Target, prefoldin subunit 1 from Phaffomycetaceae: MDQQLQKNKAELQMVQVQLDRKTVDAKLIDITKEELKSGSNENRVWEGVGKIFLSQSIDEYKDRLNQDQKNIFDQTKAMKIKRDYLTTSLEKTVDSMNSILSGKRPE

Starting design, a 69-residue minibinder: MSEREEKILRLLQEMEELFEESMQQMQQAAQEAMQNGASEEEVQRIADEYQEEYLAKDDELLTEMAKLL

The predicted pose of the binder on its target:
């Protein structure tokens, strides 16, 4: 029982760490997209050199950012369901322990 | 319960089993290393390798679950 409780807590903590990491990754993508909207760094660095190639590379990069954003969103949904599942399992484990302790004490 | 919900529940159960098995394997490997005189640094490296492998397999199951959502 105590080992099962510790395993449930450890797995839930790992899921929470992973969810926090997904939040950071999503925020970094949002920041990067805002920097690309400015365009000022792009114009300043490459204005005199191969402007057409730079524009195509930026478009391809934006497409990758959008795909990464979708992947993070999908994985975050799955991880939240896993978190809820583990939380319910932890509650059931605690309830089972309380039931056993209550049954022993009145007798 | 729908067929989709049953698949999701099965994946969640597989994730629990994966975590339990990975923890047991890591603990056994770390214990054997300590008994053989491994340093704390070497024991930590062994644990990190098991965690990395666990996370890769767990990510595969999460990806499968995400397709059902």
């Amino acid at each position: 029982m105590d080992q099962q409780l510790q395993k449930n807590k450890a797995e839930l903590q790992m899921v929470q760490v992973q969810l926090d990491r997904k939040t950071v990754d999503a925020k970094l993508i949002d920041i990067t997209k805002e920097e690309l909207k400015s365009g000022s760094n792009e114009n300043r660095v490459w204005e005199g050199v191969g402007k057409i190639f730079l524009s195509q590379s930026i478009d391809e990069y934006k497409d990758r950012l959008n795909q990464d954003q979708k992947n993070i969103f999908d994985q975050t949904k799955a991880m939240k369901i896993k978190r809820d599942y583990l939380t319910t399992s932890l509650e059931k484990t605690v309830d089972s322990m309380n039931s056993i302790l209550s049954g022993k004490r009145p007798e | 319960m729908s067929e989709r919900e049953e698949k999701i529940l099965r994946l969640l159960q597989e994730m629990e089993e994966l975590f339990e098995e990975s923890m047991q394997q890591m603990q056994q490997a770390a214990q054997e290393a300590m008994q053989n005189g491994a340093s704390e640094e070497e024991v930590q490296r062994i644990a990190d390798e098991y965690q990395e492998e666990y996370l890769a397999k767990d990510d595969e199951l999460l990806t499968e679950m995400a397709k059902l959502l």

The site is helical and has two parts: a target stretch from Lys7 to Lys22, including Glu11 and Met14, and another from Asp74 to Tyr85, including Gln75, Ala78 and Lys82. The binder faces it with two helices. Every structure and effect on binding here comes from prediction, so treat each as a plausible estimate that no experiment has checked.

## Round 1: positions 16 and 34

The binder's Glu16 changes to Ser and Met34 to Arg, and predicted binding is stronger. On helix 1, Glu16 lies against target Tyr85 and Leu86 and hydrogen-bonds to the tyrosine, but it also sits near the negative target Glu11. Serine gives up those contacts and hydrogen-bonds to Glu11 instead. Relief of charge repulsion is the likely benefit, since position 34 has no lasting contact either way. Both mutations carry forward.

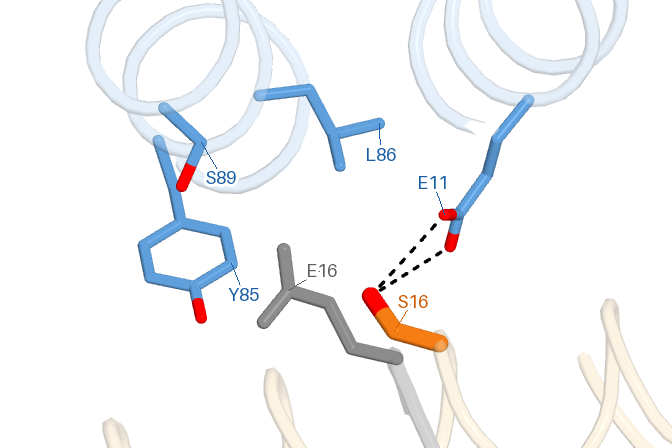
Glu16 to Ser, with the old side chain gray, the new one orange, and target Glu11, Tyr85 and Leu86 blue. Only one of the repeated predictions is pictured each time, with dashes for its possible hydrogen bonds; the text counts only contacts that most of the models share.

## Round 2: positions 12 and 54

With Leu12 to Glu and Tyr54 to Arg, the design scores far below the running best and is dropped. Leu12, on helix 1, rests against target Lys82 and Tyr85, while Tyr54, on helix 2, grazes target Met14 and Lys82. The variant cannot be placed reliably on the target. Leucine suits an aromatic ring and a lysine's hydrocarbon stem, so a charge there may be costly.

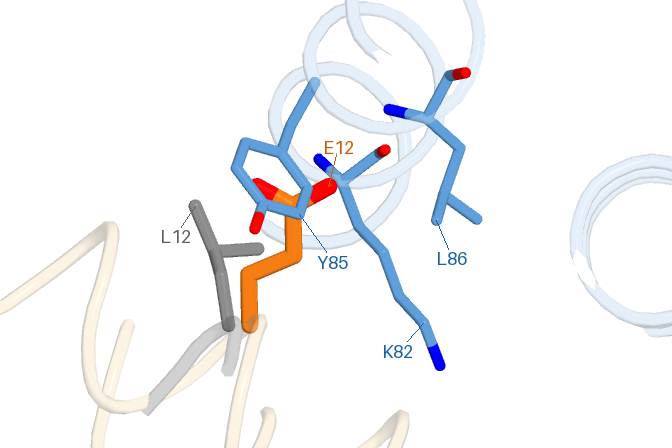
Leu12 to Glu, overlaid on the earlier complex, with target Lys82, Tyr85 and Leu86.

## Round 3: positions 9, 62 and 69

Leu9 to Arg, Leu62 to Gln and Leu69 to Ile are together predicted to be very damaging. Leu9 meets target Tyr85, Leu62 covers target Ala78 and Met79, and the terminal Leu69 touches target Lys77, Ala78 and Ile81. No convincing complex forms, perhaps because polar groups replace nonpolar contacts. The leucines stay.

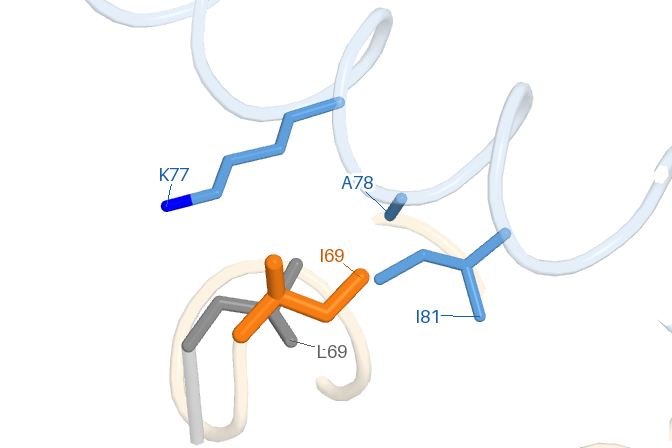
Leu69 to Ile, overlaid on the earlier complex, with target Lys77, Ala78 and Ile81.

## Round 4: positions 52, 54 and 66

Predicted binding is weaker after Glu52 to Lys, Tyr54 to Ile and Ala66 to Leu, so none is kept. Position 52 stays clear of the target, Ile54 settles against target Met14, and Leu66 reaches beyond target Asp74 to Gln75 and Ala78. The binder's Asp59, however, loses its hydrogen bond to Gln75. The bulkier leucine may crowd this polar patch; added contact need not mean a better fit.

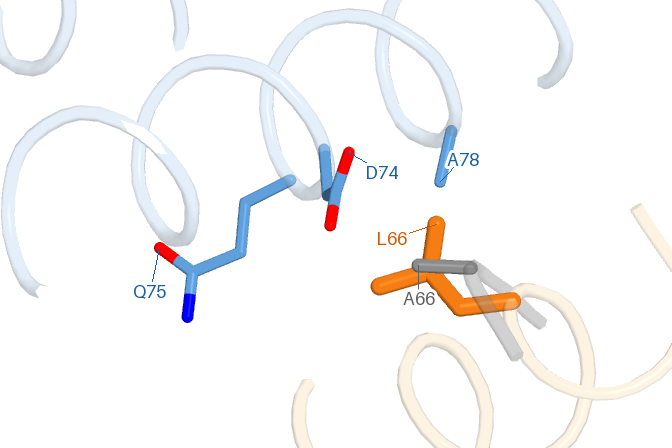
Ala66 to Leu, with target Asp74, Gln75 and Ala78.

## Round 5: positions 25, 48 and 58

Gln25 to Lys, Asp48 to Met and Asp58 to Glu score above the running best and carry forward. Only position 58 engages the target, keeping its salt bridge to Lys82. Elsewhere, the binder's Phe19 gains contact with target Met14, and its Asp59 and Leu62 lean against target Gln75, although Asp59 loses its hydrogen bond there. Glutamate's extra reach may let the helices seat better, but the credit belongs to the set.

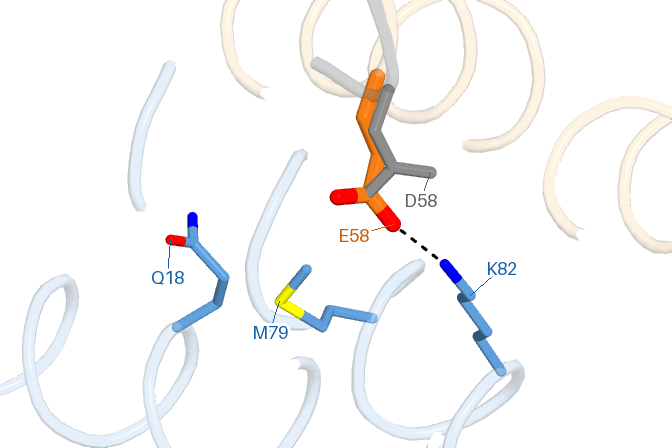
Asp58 to Glu, with target Gln18, Met79 and Lys82.

## Round 6: positions 20 and 60

Glu20 to Ser with Glu60 to Lys is predicted to be tolerated, without gain, so the running best stands. Serine only brushes target Lys7, losing Glu20's salt bridge, and position 60 lies off the interface. The binder's Asp59 also loses a salt bridge to target Lys22. New hydrogen bonds, from Tyr54 to target Lys82 and from Asp59 to target Gln75, may compensate.

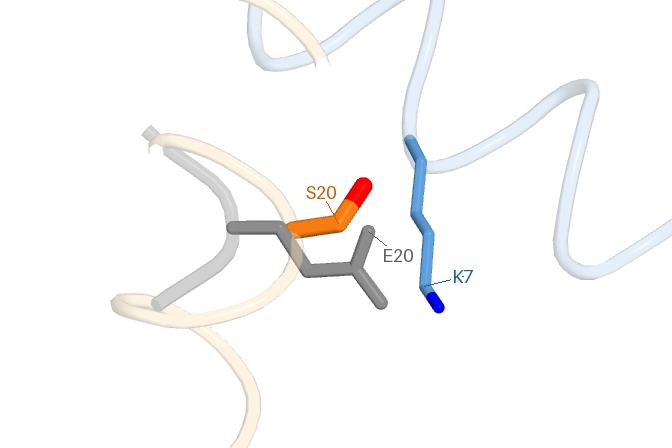
Glu20 to Ser, with target Lys7.

## Round 7: positions 12 and 20

Changing Leu12 to Lys and Glu20 to His makes predicted binding much weaker, and both are discarded. The binder's position becomes uncertain. Since losing the salt bridge to target Lys7 is tolerated in round 6, suspicion falls on Lys12, which would bring positive charge beside target Lys82.

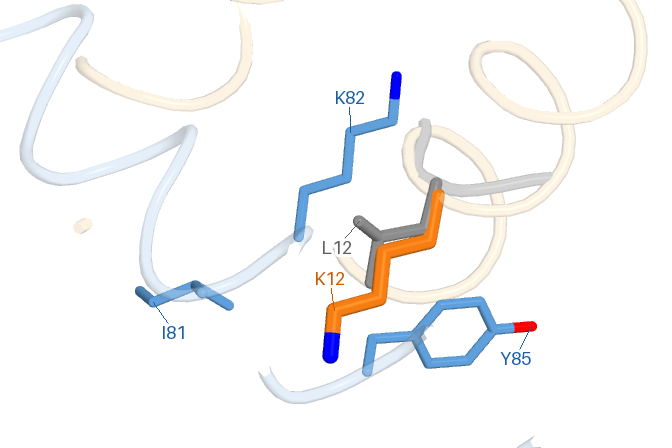
Leu12 to Lys, overlaid on the earlier complex, with target Ile81, Lys82 and Tyr85.

## Round 8: positions 28 and 52

Gln28 to Ala and Glu52 to Asp score about level with the running best and are not adopted. Neither position holds a lasting contact with the target, before or after, which fits the neutral result.

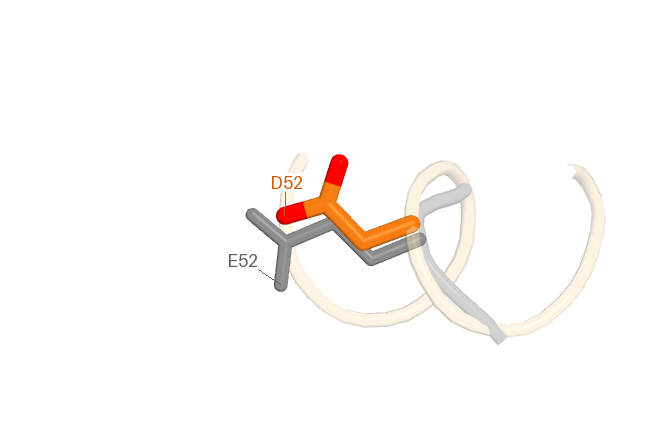
Glu52 to Asp, with no target residue near enough to draw.

## Round 9: positions 20 and 63

Predicted binding hardly changes with Glu20 to Ser and Thr63 to Asp, and the running best remains. Aspartate preserves threonine's hydrogen bond to target Gln75, suggesting that either polar group can serve. Ser20 again gives up the salt bridge to target Lys7, and the hydrogen bonds gained in round 6 reappear.

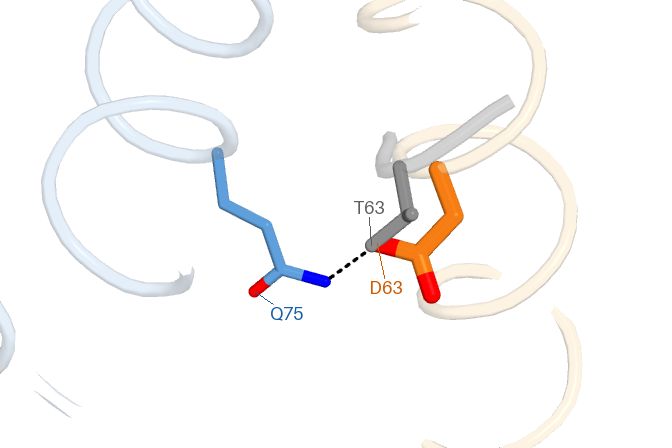
Thr63 to Asp, with target Gln75.

## Round 10: positions 19, 20 and 69

The combination of Phe19 to Gly, Glu20 to Asp and Leu69 to Lys is predicted to be highly damaging and is set aside. Glycine loses the ring's contacts with target Ala10, Glu11 and Met14, while Lys69 leaves the patch around target Ile81. Asp20 still pairs with target Lys7 but approaches the like-charged Glu11. The binder shifts and Ser16 loses its hydrogen bond, plausibly because both ends of the interface loosen.

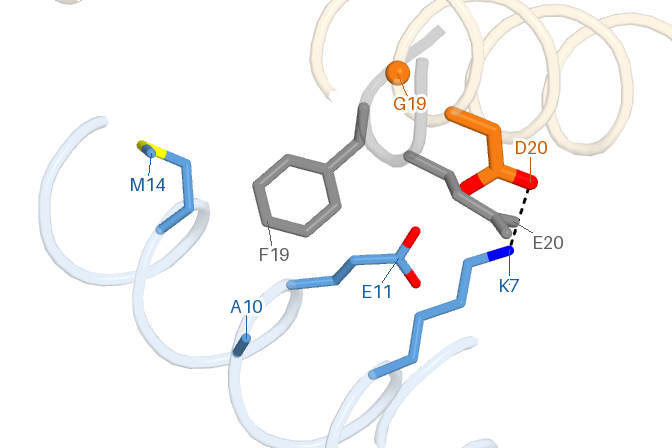
Phe19 to Gly and Glu20 to Asp, with target Lys7, Ala10, Glu11 and Met14.

## Round 11: positions 12 and 54

Leu12 to Tyr and Tyr54 to Trp score well below the running best and are not retained. No dependable arrangement with the target emerges. Both side chains grow, so crowding near target Lys82 is a possible cause, though either mutation could be responsible.

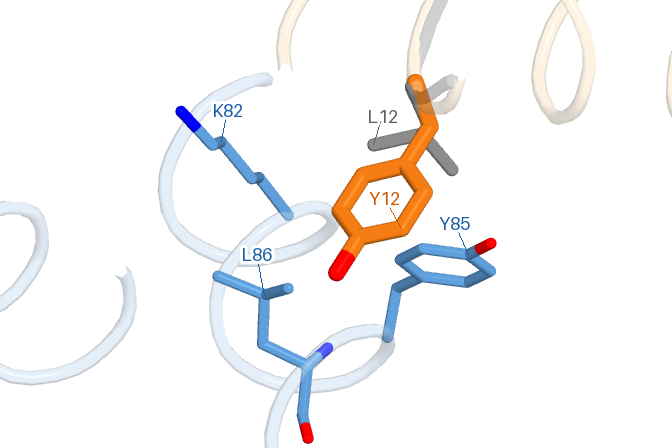
Leu12 to Tyr, overlaid on the earlier complex, with target Lys82, Tyr85 and Leu86.

## Round 12: positions 59 and 62

Asp59 to Asn and Leu62 to His leave predicted binding far weaker, so both are rejected. Asparagine lacks the charge that pairs with target Lys22, and histidine puts a polar ring where leucine fits against target Gln75, Ala78 and Met79. The complex is poorly defined. Round 6 tolerates losing that salt bridge, making His62 the likelier problem.

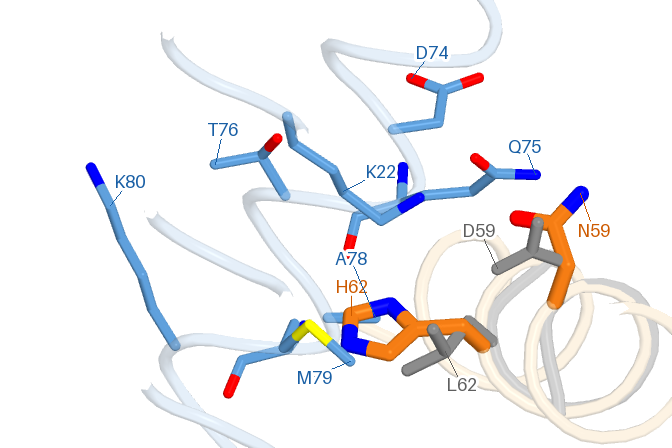
Leu62 to His and Asp59 to Asn, overlaid on the earlier complex, with target Lys22, Gln75, Ala78 and Met79.

## Round 13: positions 12, 55 and 62

For Leu12 to Gln, Leu55 to Arg and Leu62 to Ile, the prediction is severely damaging, and the running best holds. The variant has no trustworthy placement. Polar or charged groups replace the leucines facing target Tyr85 and Gln18, and isoleucine branches closer to the backbone than Leu62 does. Any of these could spoil the fit.

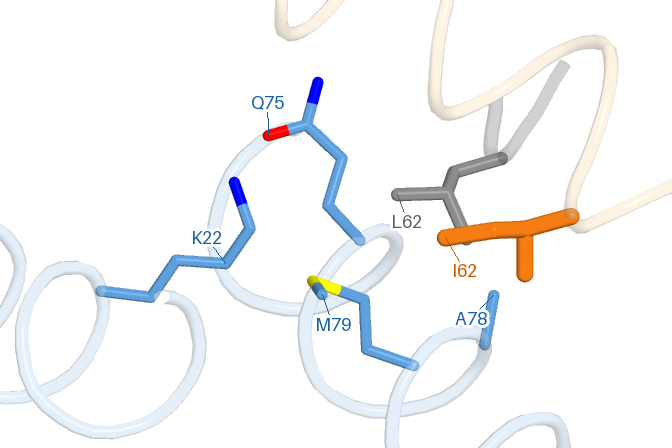
Leu62 to Ile, with target Lys22, Gln75, Ala78 and Met79.

## Round 14: positions 54 and 58

With Tyr54 to Trp and Glu58 to Lys, predicted binding is much weaker, and neither carries forward. No clear binding arrangement is found. Charge reversal would turn the salt bridge with target Lys82 into repulsion, although Trp54, shared with round 11, may also contribute.

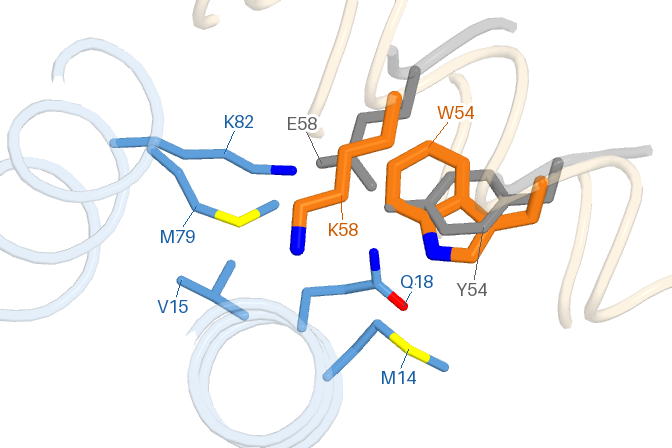
Glu58 to Lys and Tyr54 to Trp, overlaid on the earlier complex, with target Met14, Gln18 and Lys82.

## Round 15: positions 62 and 66

Leu62 to Ala plus Ala66 to Asn scores far below the running best and is abandoned. The binder's location is again unresolved. Alanine probably leaves a gap over target Ala78 and Met79, while asparagine adds bulk beside target Asp74, as leucine does in round 4.

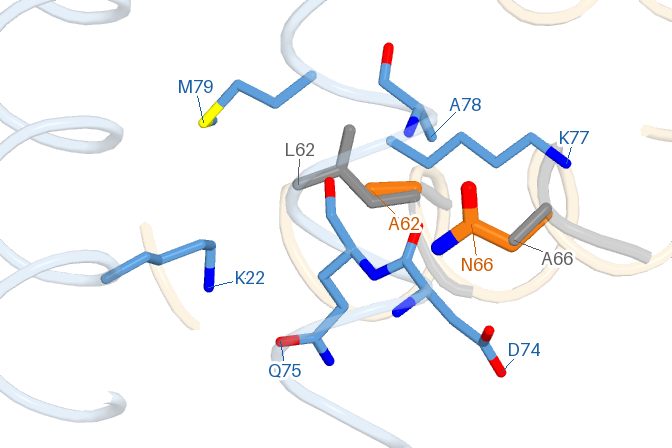
Leu62 to Ala and Ala66 to Asn, overlaid on the earlier complex, with target Asp74, Ala78 and Met79.

## Round 16: positions 16, 53 and 58

Ser16 to Asp, Glu53 to Ala and Glu58 to Asp are predicted to be damaging and are not kept. Asp16 replaces the hydrogen bond to target Glu11 with a close like charge, supporting the reading of round 1. Position 53 remains off the interface. Asp58 still pairs with target Lys82, but the binder's Phe19 loses contact with target Met14, reversing a gain from round 5.

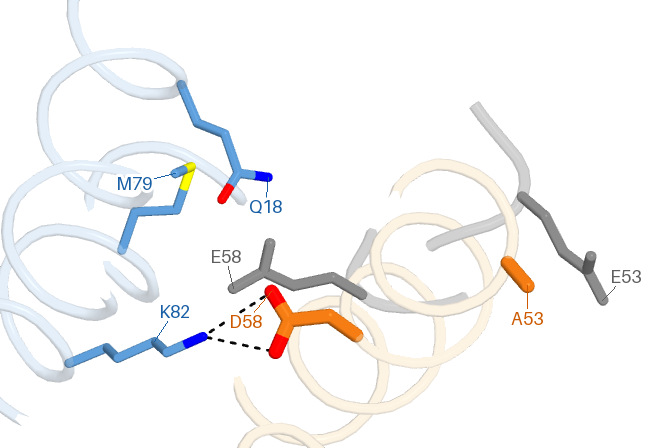
Glu58 to Asp and Glu53 to Ala, with target Gln18, Met79 and Lys82.

## Round 17: positions 19 and 55

Phe19 to His and Leu55 to Ala are predicted to be advantageous, giving a new running best. Histidine keeps the ring contacts with target Ala10, Glu11 and Met14, and its polarity may suit the glutamate. Alanine withdraws from target Gln18, only skimming it and Arg21. Both mutations remove greasy surface beside polar residues, but the contacts alone do not explain the gain.

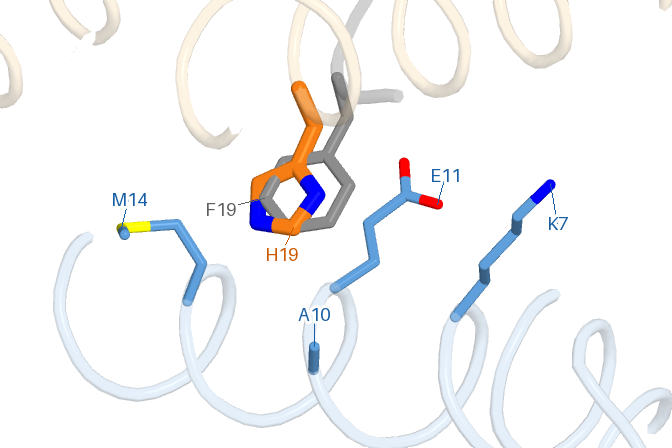
Phe19 to His, with target Lys7, Ala10, Glu11 and Met14.

## Round 18: positions 54 and 59

After Tyr54 to Phe and Asp59 to Met, predicted binding is far weaker, and the pair is dropped. Tyr54, now lying against target Met14, loses its hydroxyl, and position 59 loses its charge beside target Lys22 and Gln75. No reliable complex results, suggesting that at least one of these polar groups matters.

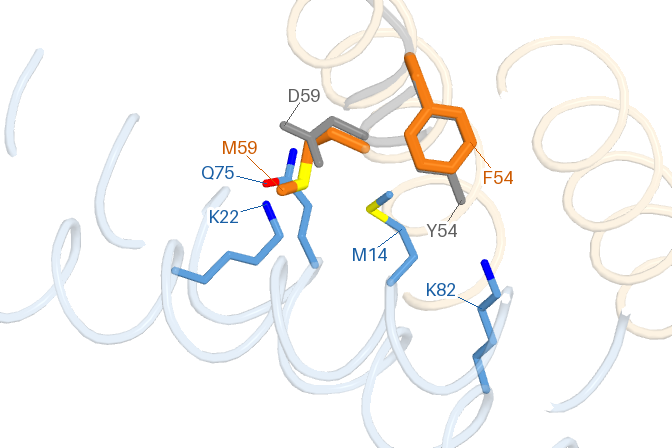
Asp59 to Met and Tyr54 to Phe, overlaid on the earlier complex, with target Met14, Lys22, Gln75 and Lys82.

## The resulting design

The best design overall comes from round 17 and combines the mutations of rounds 1, 5 and 17. Its predicted binding is far stronger than the starting design's, and its interface is modelled with confidence.

Final sequence: MSEREEKILRLLQEMSELHEESMQKMQQAAQEARQNGASEEEVQRIAMEYQEEYAAKEDELLTEMAKLL

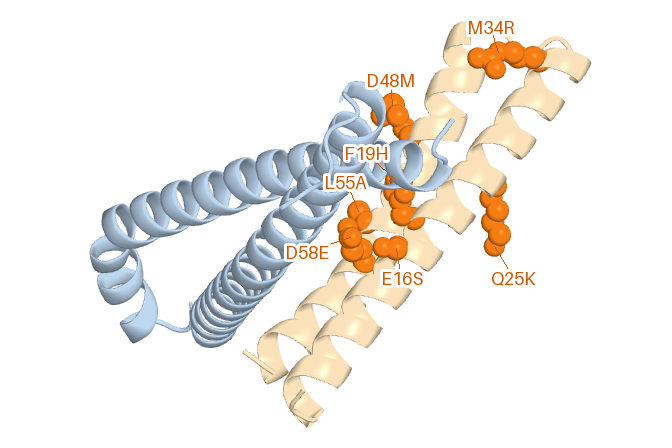
The whole final complex, with the target pale blue, the binder pale orange and side chains changed from the start as orange spheres.

## What this target wants

The predictions favor leucine at binder position 12, against target Lys82 and Tyr85, and at 62, against target Ala78 and Met79. Every variant replacing either fares much worse, though always with other mutations present. Leu9, Met15, Met65 and Leu69 extend this nonpolar surface.

Around it, they favor a small neutral residue at 16 and a ring such as histidine at 19, both facing target Glu11, and tyrosine at 54 beside target Met14. Glu58 and Asp59 complement target Lys82 and Lys22, position 63 offers target Gln75 a hydrogen bond, and alanine suits 55 and 66. The salt bridge from Glu20 appears optional.

The modelled results argue against negative charge near target Glu11, positive charge near target Lys82, extra bulk at binder position 66, and changes to the shape or polarity of the leucines at 12 and 62.